# Bis(5'-nucleosyl)-tetraphosphatase versus a nanobody: what each mutation does

The target is the asymmetrical bis(5'-nucleosyl)-tetraphosphatase from a member of the DPANN group.

Target sequence, numbered sequentially: MIHEKSCGIVVYRAAGEQRLYLLLHYEEGHWDFTKGHVEKNESESQTALREAQEETGLEDLELRSNFHEHLEYKYVRNNQKCHKDVFFFIGKTKTENIQLSDEHIGYLWLPYAKARERLTFENAKEILDKADQFLSNKRK

Starting nanobody, numbered the same way: QVQLVESGGGLVQPRGSLRLSCAASGFTFRTYVMSWYRQAPGKEREMVSTIITGGGNTNYSDSVKGRFTISRDNAKNTVYLHMNSLKPEDTAVYYCNAFDGKTNPWGQGTQVTVSS

The two are predicted to dock like this:
């Protein structure tokens, strides 16, 4: 079993009174958030920011406090079993224009309901649900 | 001009405490993850602790968990490392680091020496 750890960011921006989420279209065909593998001597937040800058060109991300969510899944690649853990932060940007890396073929800014529908994997939809709930929470 | 200036290092007895400060200027502090790294003689620089841009989520290396606390004050553009229960193994130059996904400035470092 190969163990992999990745970190990513649920990226959002304000568009008037609406909140829009960034979804990336991966060359493999699926829609997901920005994320990538943790490198040696790197924290989760450093990984998340590095991968986001590499994949989207964003340099103005402000990571929000008190959101840190985890998903995990197993898959087979090159006849090897893999176990992947992915940790997510939420980040706000003021930047609309995305400069994609070669690993991505498109992107969309979508409100919550449309973003949820567009995401390919159920566990990513669950992360989005938690992120939207967190950002919509107006507790005292 | 981008600057990170560490202070608060010094000589301390075992089980003592120190508070390191890192004053930042020349960049938008609130969009940077702030970190402390350290380098002991003959060793590679290693991560000690990180704190995200909003200040809520922190990370610690196993060797310092429960003893060190990182915090930041975005109004003062300053990050702190509160070091408690210090051990001779904590002796190192401590470096402040900032990262926003693209730029990666470093401070000049401050020496912490824990006497045996």
């Amino acid at each position: 079993m190969i163990h992999e750890k990745s970190c990513g960011i649920v990226v959002y921006r304000a568009a008037g009174e609406q909140r829009l989420y960034l979804l990336l279209h991966y060359e493999e065909g699926h829609w997901d958030f920005t994320k990538g593998h943790v490198e040696k001597n790197e924290s989760e937040s450093q990984t998340a920011l590095r991968e986001a800058q590499e994949e989207t060109g964003l340099e103005d991300l402000e990571l929000r406090s008190n959101f840190h969510e985890h998903l995990e899944y197993k898959y087979v690649r090159n006849n090897q079993k893999c176990h992947k853990d992915v940790f997510f932060f939420i980040g706000k940007t003021k930047t609309e224009n995305i400069q994609l890396s070669d690993e991505h073929i498109g992107y969309l800014w979508l409100p919550y309901a449309k973003a949820r529908e567009r995401l390919t994997f159920e566990n990513a939809k669950e992360i989005l649900d938690k992120a939207d709930q967190f950002l919509s929470n107006k507790r005292k | 001009q981008v600057q990170l200036v560490e202070s608060g290092g010094g000589l301390v007895q075992p089980r003592g405490s120190l508070r390191l400060s890192c004053a930042a200027s020349g960049f938008t502090f609130r969009t940077y993850v702030m970190s402390w790294y350290r380098q002991a003689p003959g060793k590679e620089r290693e991560m000690v602790s990180t704190i995200i841009t909003g200040g809520g989520n922190t990370n610690y290396s196993d060797s310092v968990k429960g003893r060190f606390t990182i915090s930041r004050d975005n109004a003062k553009n300053t990050v702190y490392l509160h070091m408690n229960s210090l051990k001779p193994e904590d002796t190192a130059v401590y470096y402040c680091n900032a990262f926003d996904g693209k730029t990666n400035p470093w401070g000049q470092g401050t020496q912490v020496t824990v006497s045996s």

Every structure and every effect on binding described here is a computational prediction; none of it was measured in an experiment.

## 1. Thr31→Asn

Thr31→Asn, in CDR1 of the nanobody, is predicted to destabilize the complex, so the starting design remains the template. Thr31 only grazes the target's Asp60 and Leu61. With Asn31 the model no longer settles on a trustworthy placement, so there are no new contacts to interpret. Asn is polar and a little larger than Thr, and may simply suit this acidic edge less well.

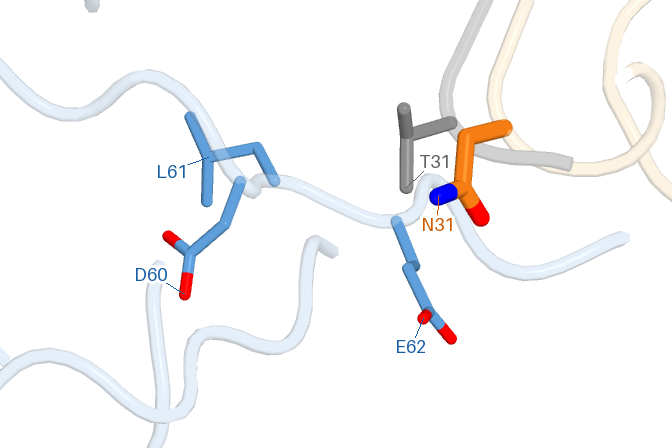
Close-up of Thr31→Asn, with the old side chain in gray, the new one in orange, and target residues Asp60, Leu61 and Glu62 in blue. The close-ups each come from a single predicted structure, whose polar contacts are dashed; the text counts only contacts that most of the models share.

## 2. Gly56→Asp

Gly56→Asp, in CDR2, outperforms the template in silico and becomes the new template. Gly56 has no side chain to offer and reaches the target's Ser65 through a backbone hydrogen bond. Asp56 instead packs against Ser65 and hydrogen-bonds to Asn66, while the nanobody's Thr53 gains a contact with Glu62. The likely benefit is a polar, hydrogen-bonding side chain facing polar target residues.

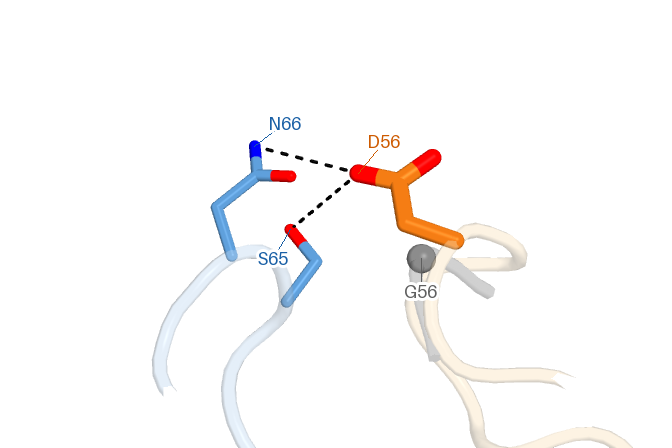
Close-up of Gly56→Asp beside target residues Ser65 and Asn66.

## 3. Thr31→Ile

Thr31→Ile returns to the same CDR1 position and is predicted to strongly destabilize the complex; the template stays as it was. Before the change, Thr31 rests against the target's Asp60. Afterwards the model gives no dependable position for Ile31. One plausible reason is that a greasy side chain gains little beside a charged aspartate.

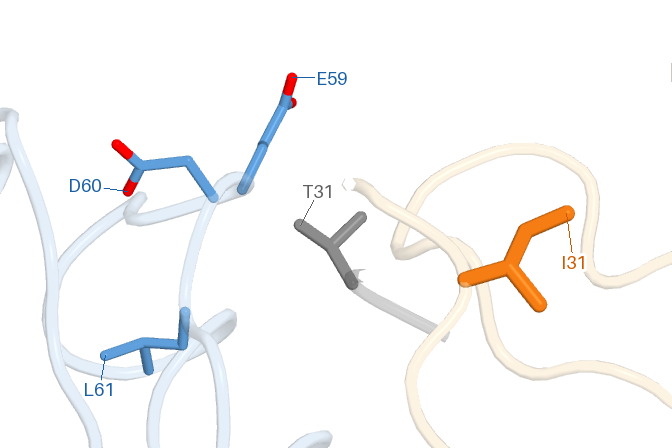
Close-up of Thr31→Ile beside target residues Glu59, Asp60 and Leu61.

## 4. Gly54→Asn

Gly54→Asn, in CDR2, is expected to reduce affinity, and the template is kept. This is a useful puzzle, because the contacts look richer. Gly54 makes only slight contact with the target's Leu63 and Ser65, whereas Asn54 packs against Ser65 and hydrogen-bonds to it. The nanobody's Thr53 also gains a hydrogen bond to the backbone of Leu63. The contacts therefore do not explain the drop. Glycine is unusually flexible, and losing that freedom could carry a cost they do not show.

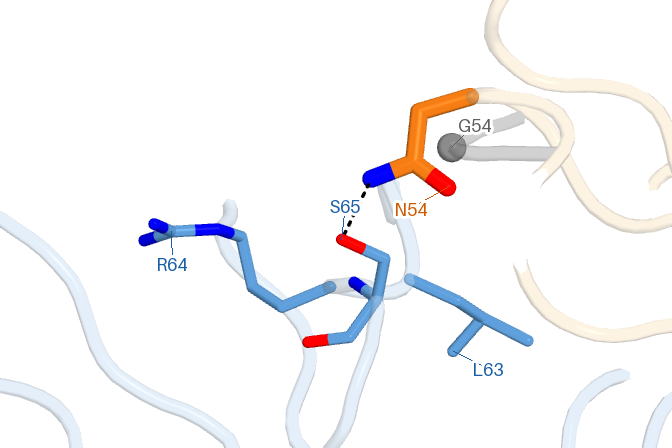
Close-up of Gly54→Asn beside target residues Leu63, Arg64 and Ser65.

## 5. Ser35→Asp

Ser35→Asp, in CDR1, underperforms the template by a wide margin in silico and is not carried forward. Ser35 is small and neutral, and it hydrogen-bonds to the target's Gln46. Asp35 is larger and negatively charged, and the model cannot place it with confidence. The probable problem is the added charge and bulk at a spot where a small hydroxyl already does the job.

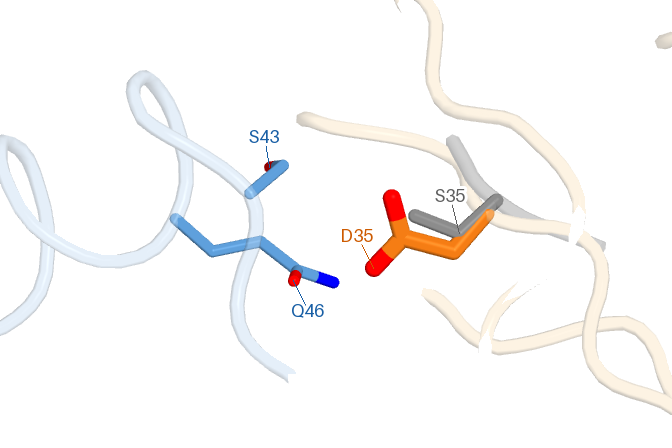
Close-up of Ser35→Asp, with the variant laid onto the earlier design's pose, beside target residues Ser43 and Gln46.

## 6. Phe99→Tyr

Phe99→Tyr, in CDR3, is expected to be a much weaker binder, leaving the template unchanged. Phe99 packs against three target residues: Gln46, Leu49 and Arg50. Tyrosine keeps the aromatic ring and adds a hydroxyl, yet the modelled position of Tyr99 is not reliable. The inference is that this site has little tolerance for an extra polar group on the ring.

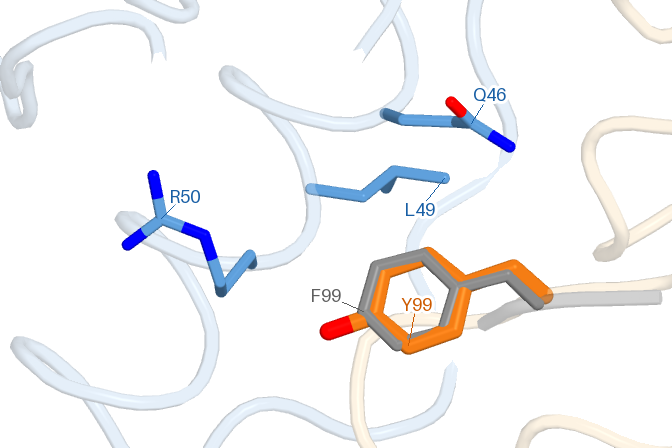
Close-up of Phe99→Tyr beside target residues Gln46, Leu49 and Arg50.

## 7. Thr103→Arg

Thr103→Arg, near the end of CDR3, is predicted to stabilize the complex and supplies the new template. Thr103 has no lasting contact with the target, while Arg103 forms a salt bridge with Glu59. There are side effects: the nanobody's Lys102 no longer packs on Glu59, its Asn57 now touches Phe89, and its Asp100 ends up close to Glu59, like charge facing like charge. The attraction between Arg103 and Glu59 is the simplest explanation for the gain.

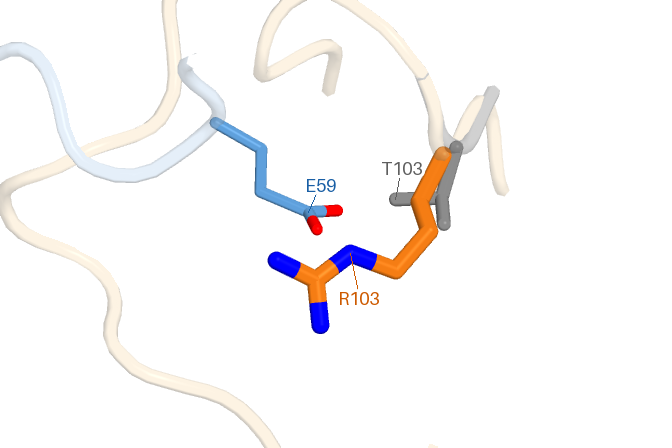
Close-up of Thr103→Arg beside target residue Glu59.

## 8. Ile52→Leu

Ile52→Leu, in CDR2, is predicted to destabilize the complex, so the template holds. The two side chains are equally greasy and differ only in shape. Ile52 packs on the target's Leu63; Leu52 packs on Phe89 instead, and the nanobody's Asn57 loses its own contact with Phe89. Thr53 gains a hydrogen bond to the backbone of Leu63, and Asp100 is no longer crowded against Glu59, but neither change rescues the variant. Side-chain shape appears to matter here, not just greasiness.

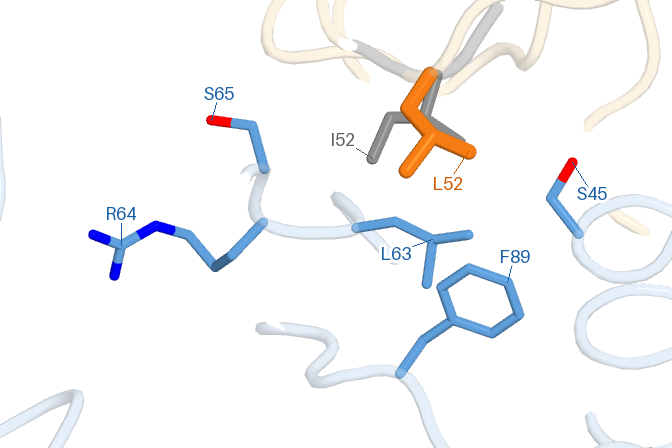
Close-up of Ile52→Leu beside target residues Ser45, Leu63, Arg64, Ser65 and Phe89.

## 9. Val33→Thr

Val33→Thr, in CDR1, underperforms in silico, and the template is retained. Val33 packs against the target's Ser45 and Leu49. Thr33 is nearly the same size but more polar, and it makes only light contact with Ser45, Gln46, Leu49 and Leu63. Elsewhere, the nanobody's Asn59 gains a hydrogen bond to the backbone of Glu44, while Asn57 loses Phe89. A greasy side chain probably suits the neighbourhood of Leu49 better than a hydroxyl does.

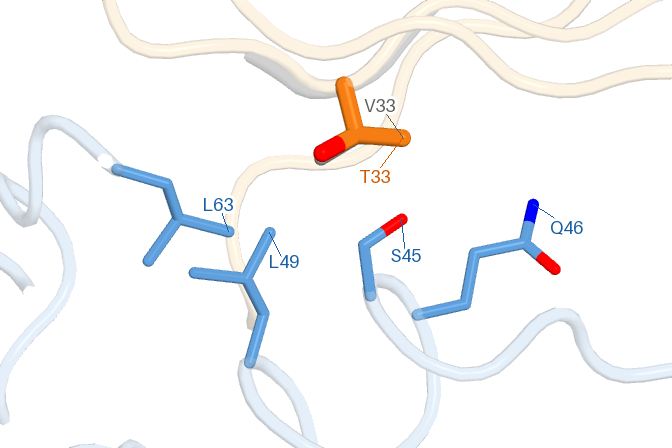
Close-up of Val33→Thr beside target residues Ser45, Gln46, Leu49 and Leu63.

## 10. Asp100→Asn

Asp100→Asn, in CDR3, is expected to enhance affinity, and this variant takes over as the template. Asp100 sits close to the target's Glu59, two negative charges side by side. Asn100 is neutral, packs against Glu59 and hydrogen-bonds to its backbone. Lys102 also packs on Glu59 again. The improvement comes despite the loss of the Arg103 salt bridge with Glu59 and of Val33's contact with Ser45. Relief from charge repulsion is the likely reason.

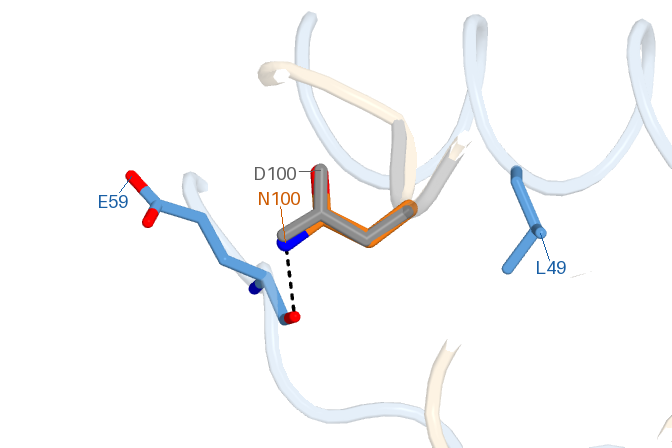
Close-up of Asp100→Asn beside target residues Leu49 and Glu59.

## 11. Ile52→Val + Phe99→Trp

Ile52→Val + Phe99→Trp, a pair spanning CDR2 and CDR3, is predicted to destabilize the complex severely; the template does not change. The contacts give little warning. Val52 still packs on the target's Leu63, as Ile52 does. Trp99 still packs on Gln46, Leu49 and Arg50, and even adds a hydrogen bond to the backbone of Gln46. Val is smaller than Ile and Trp is larger than Phe, so either swap could upset the fit, but nothing here separates their effects.

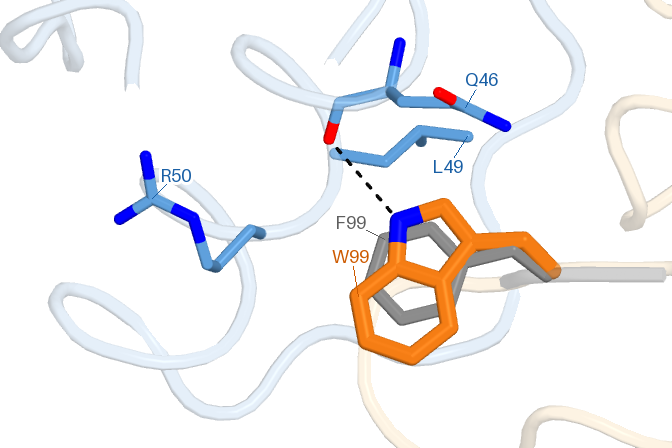
Close-up of Phe99→Trp beside target residues Gln46, Leu49 and Arg50.

## 12. Ile52→Glu

Ile52→Glu is expected to be a far weaker binder than the template, which stays in place. Glu52 gives up the contact with the target's Leu63 and packs on Ser45 and Phe89. Thr53 gains a hydrogen bond to the backbone of Leu63, but Asn57, Phe99 and Asn100 each lose a contact, and the nanobody's Arg30 drifts close to the target's Lys94, a like charge. A negative charge is a poor substitute for a greasy side chain beside Leu63 and Phe89.

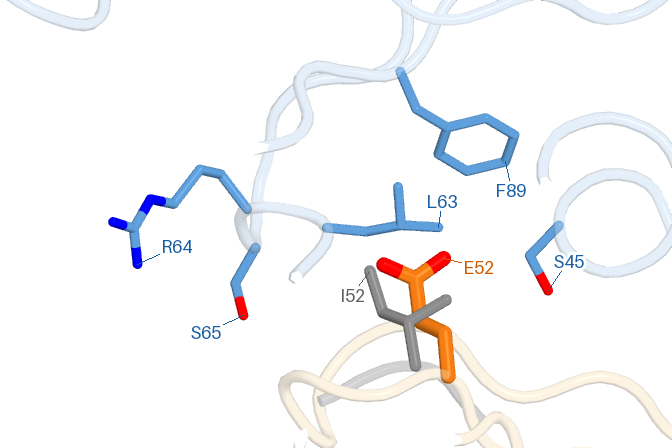
Close-up of Ile52→Glu beside target residues Ser45, Leu63, Arg64, Ser65 and Phe89.

## 13. Thr31→Ile

Thr31→Ile, now tried on a template carrying Asp56, Asn100 and Arg103, is predicted to leave binding essentially unchanged, and the template is kept. Thr31 packs on the target's Asp60 and Leu61; Ile31 keeps Asp60 only. The same mutation looked highly damaging in the earlier background. The contacts do not say why the two results differ, so firm conclusions about Ile at this position are unwise.

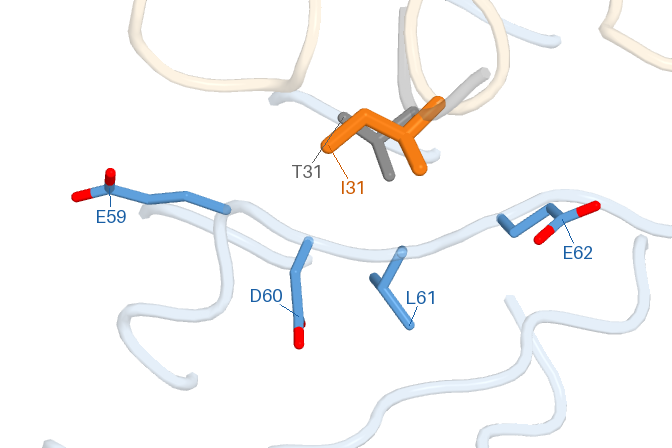
Close-up of Thr31→Ile in the later template, beside target residues Glu59, Asp60, Leu61 and Glu62.

## 14. Thr50→Val

Thr50→Val, in CDR2, performs on a par with the template in silico and is not adopted. Both side chains pack on the target's Ser43, and the two are close in size. The nanobody's Gly54 gains a backbone-to-backbone hydrogen bond with Leu63, without any clear predicted benefit. The hydroxyl of Thr50 seems dispensable in this background.

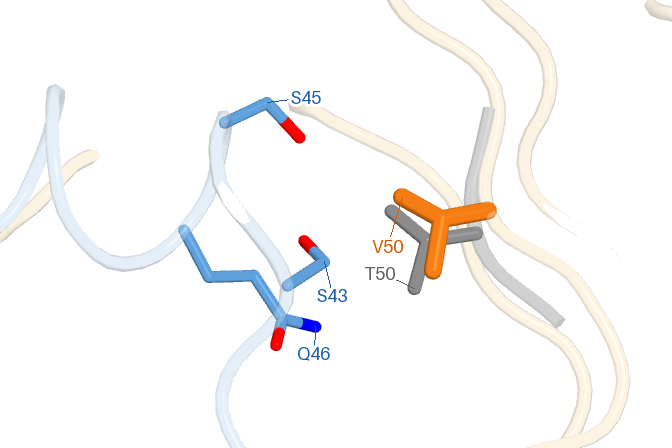
Close-up of Thr50→Val beside target residues Ser43, Ser45 and Gln46.

## 15. Asn100→Lys + Lys102→Phe

Asn100→Lys + Lys102→Phe, both in CDR3, is predicted to destabilize the complex by a large margin, so the template survives. Asn100 packs on the target's Glu59 and hydrogen-bonds to its backbone; Lys102 packs on Gln53 and Glu59 and forms a salt bridge with Glu59. Neither replacement has a dependable modelled position. Phe102 cannot form that salt bridge, which may contribute, but the pair was tested only together.

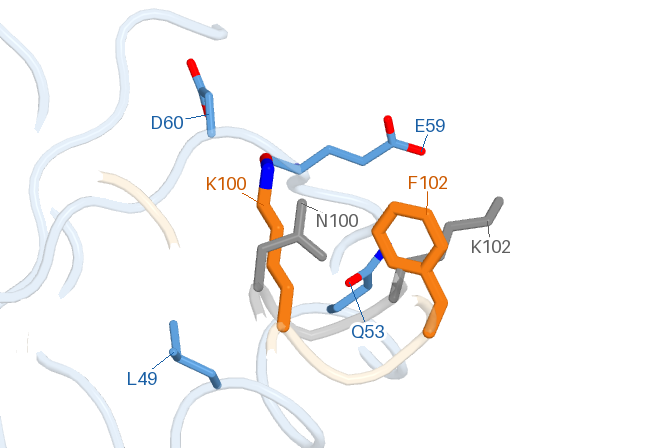
Close-up of Asn100→Lys + Lys102→Phe beside target residues Leu49, Gln53, Glu59 and Asp60.

## 16. Thr53→Trp + Asn57→Val

Thr53→Trp + Asn57→Val, both in CDR2, is expected to be a stronger binder than the template and replaces it. The mutated residues themselves show no obvious source for the gain: Trp53 touches the target's Glu62 only lightly, and Val57 loses Asn57's contact with Phe89. The new contacts lie nearby, where Met47 packs on Asn41, Thr50 hydrogen-bonds to Ser43 and Thr58 hydrogen-bonds to Ser45. The pair may shift how CDR2 settles, but credit cannot be divided between the two.

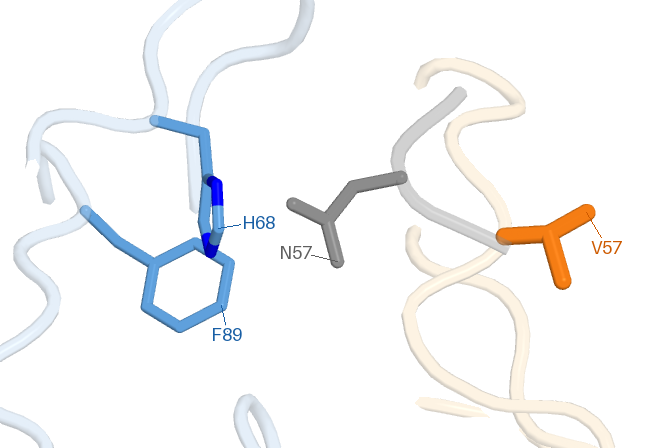
Close-up of Asn57→Val beside target residues His68 and Phe89.

## The overall best

The last variant is the best overall, and is predicted to bind far more strongly than the starting design. It carries Thr53→Trp, Gly56→Asp, Asn57→Val, Asp100→Asn and Thr103→Arg.

Final nanobody sequence: QVQLVESGGGLVQPRGSLRLSCAASGFTFRTYVMSWYRQAPGKEREMVSTIIWGGDVTNYSDSVKGRFTISRDNAKNTVYLHMNSLKPEDTAVYYCNAFNGKRNPWGQGTQVTVSS

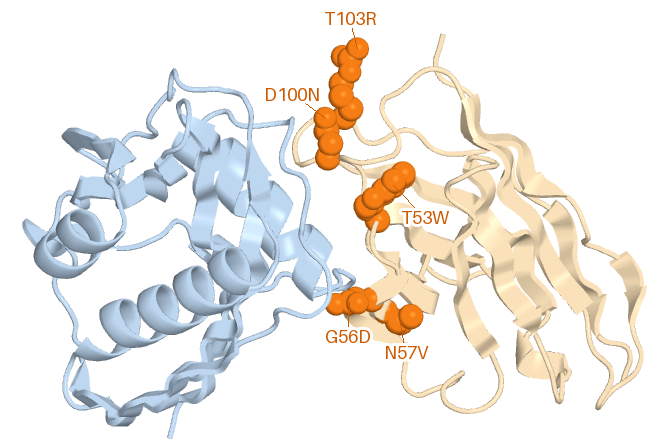
The whole final complex, with the target in pale blue, the nanobody in pale orange, and the side chains that differ from the start as orange spheres.

## What this target wants from a binder

The predictions favor a greasy centre. Phe99 covers the target's Gln46, Leu49 and Arg50, and Tyr is strongly disfavored there; Trp fared badly too, though only alongside a second change. Ile52 belongs against Leu63: Leu is worse, Glu much worse, and Val untested alone. Val33 is preferred to Thr beside Leu49.

Around that centre, small or polar groups do the work. Ser35 should stay small and neutral to bond with Gln46. Asp56 is favored over Gly near Ser65 and Asn66, while Gly54 is better left alone. Position 50 accepts Thr or Val. Tyr37, Arg45 and Met47 hold Asn41 in the final model, but were never varied.

Near Glu59, avoid negative charge. Asn100 is favored over Asp, and Arg103 over Thr, although Arg103's salt bridge is absent from the final model. Lys102 looks worth keeping, on evidence from a paired change only. Trp53 and Val57 are favored as a pair, for reasons the contacts leave open. At position 31, Thr is the safe choice: Asn is worse, and Ile's outcome depends on the background.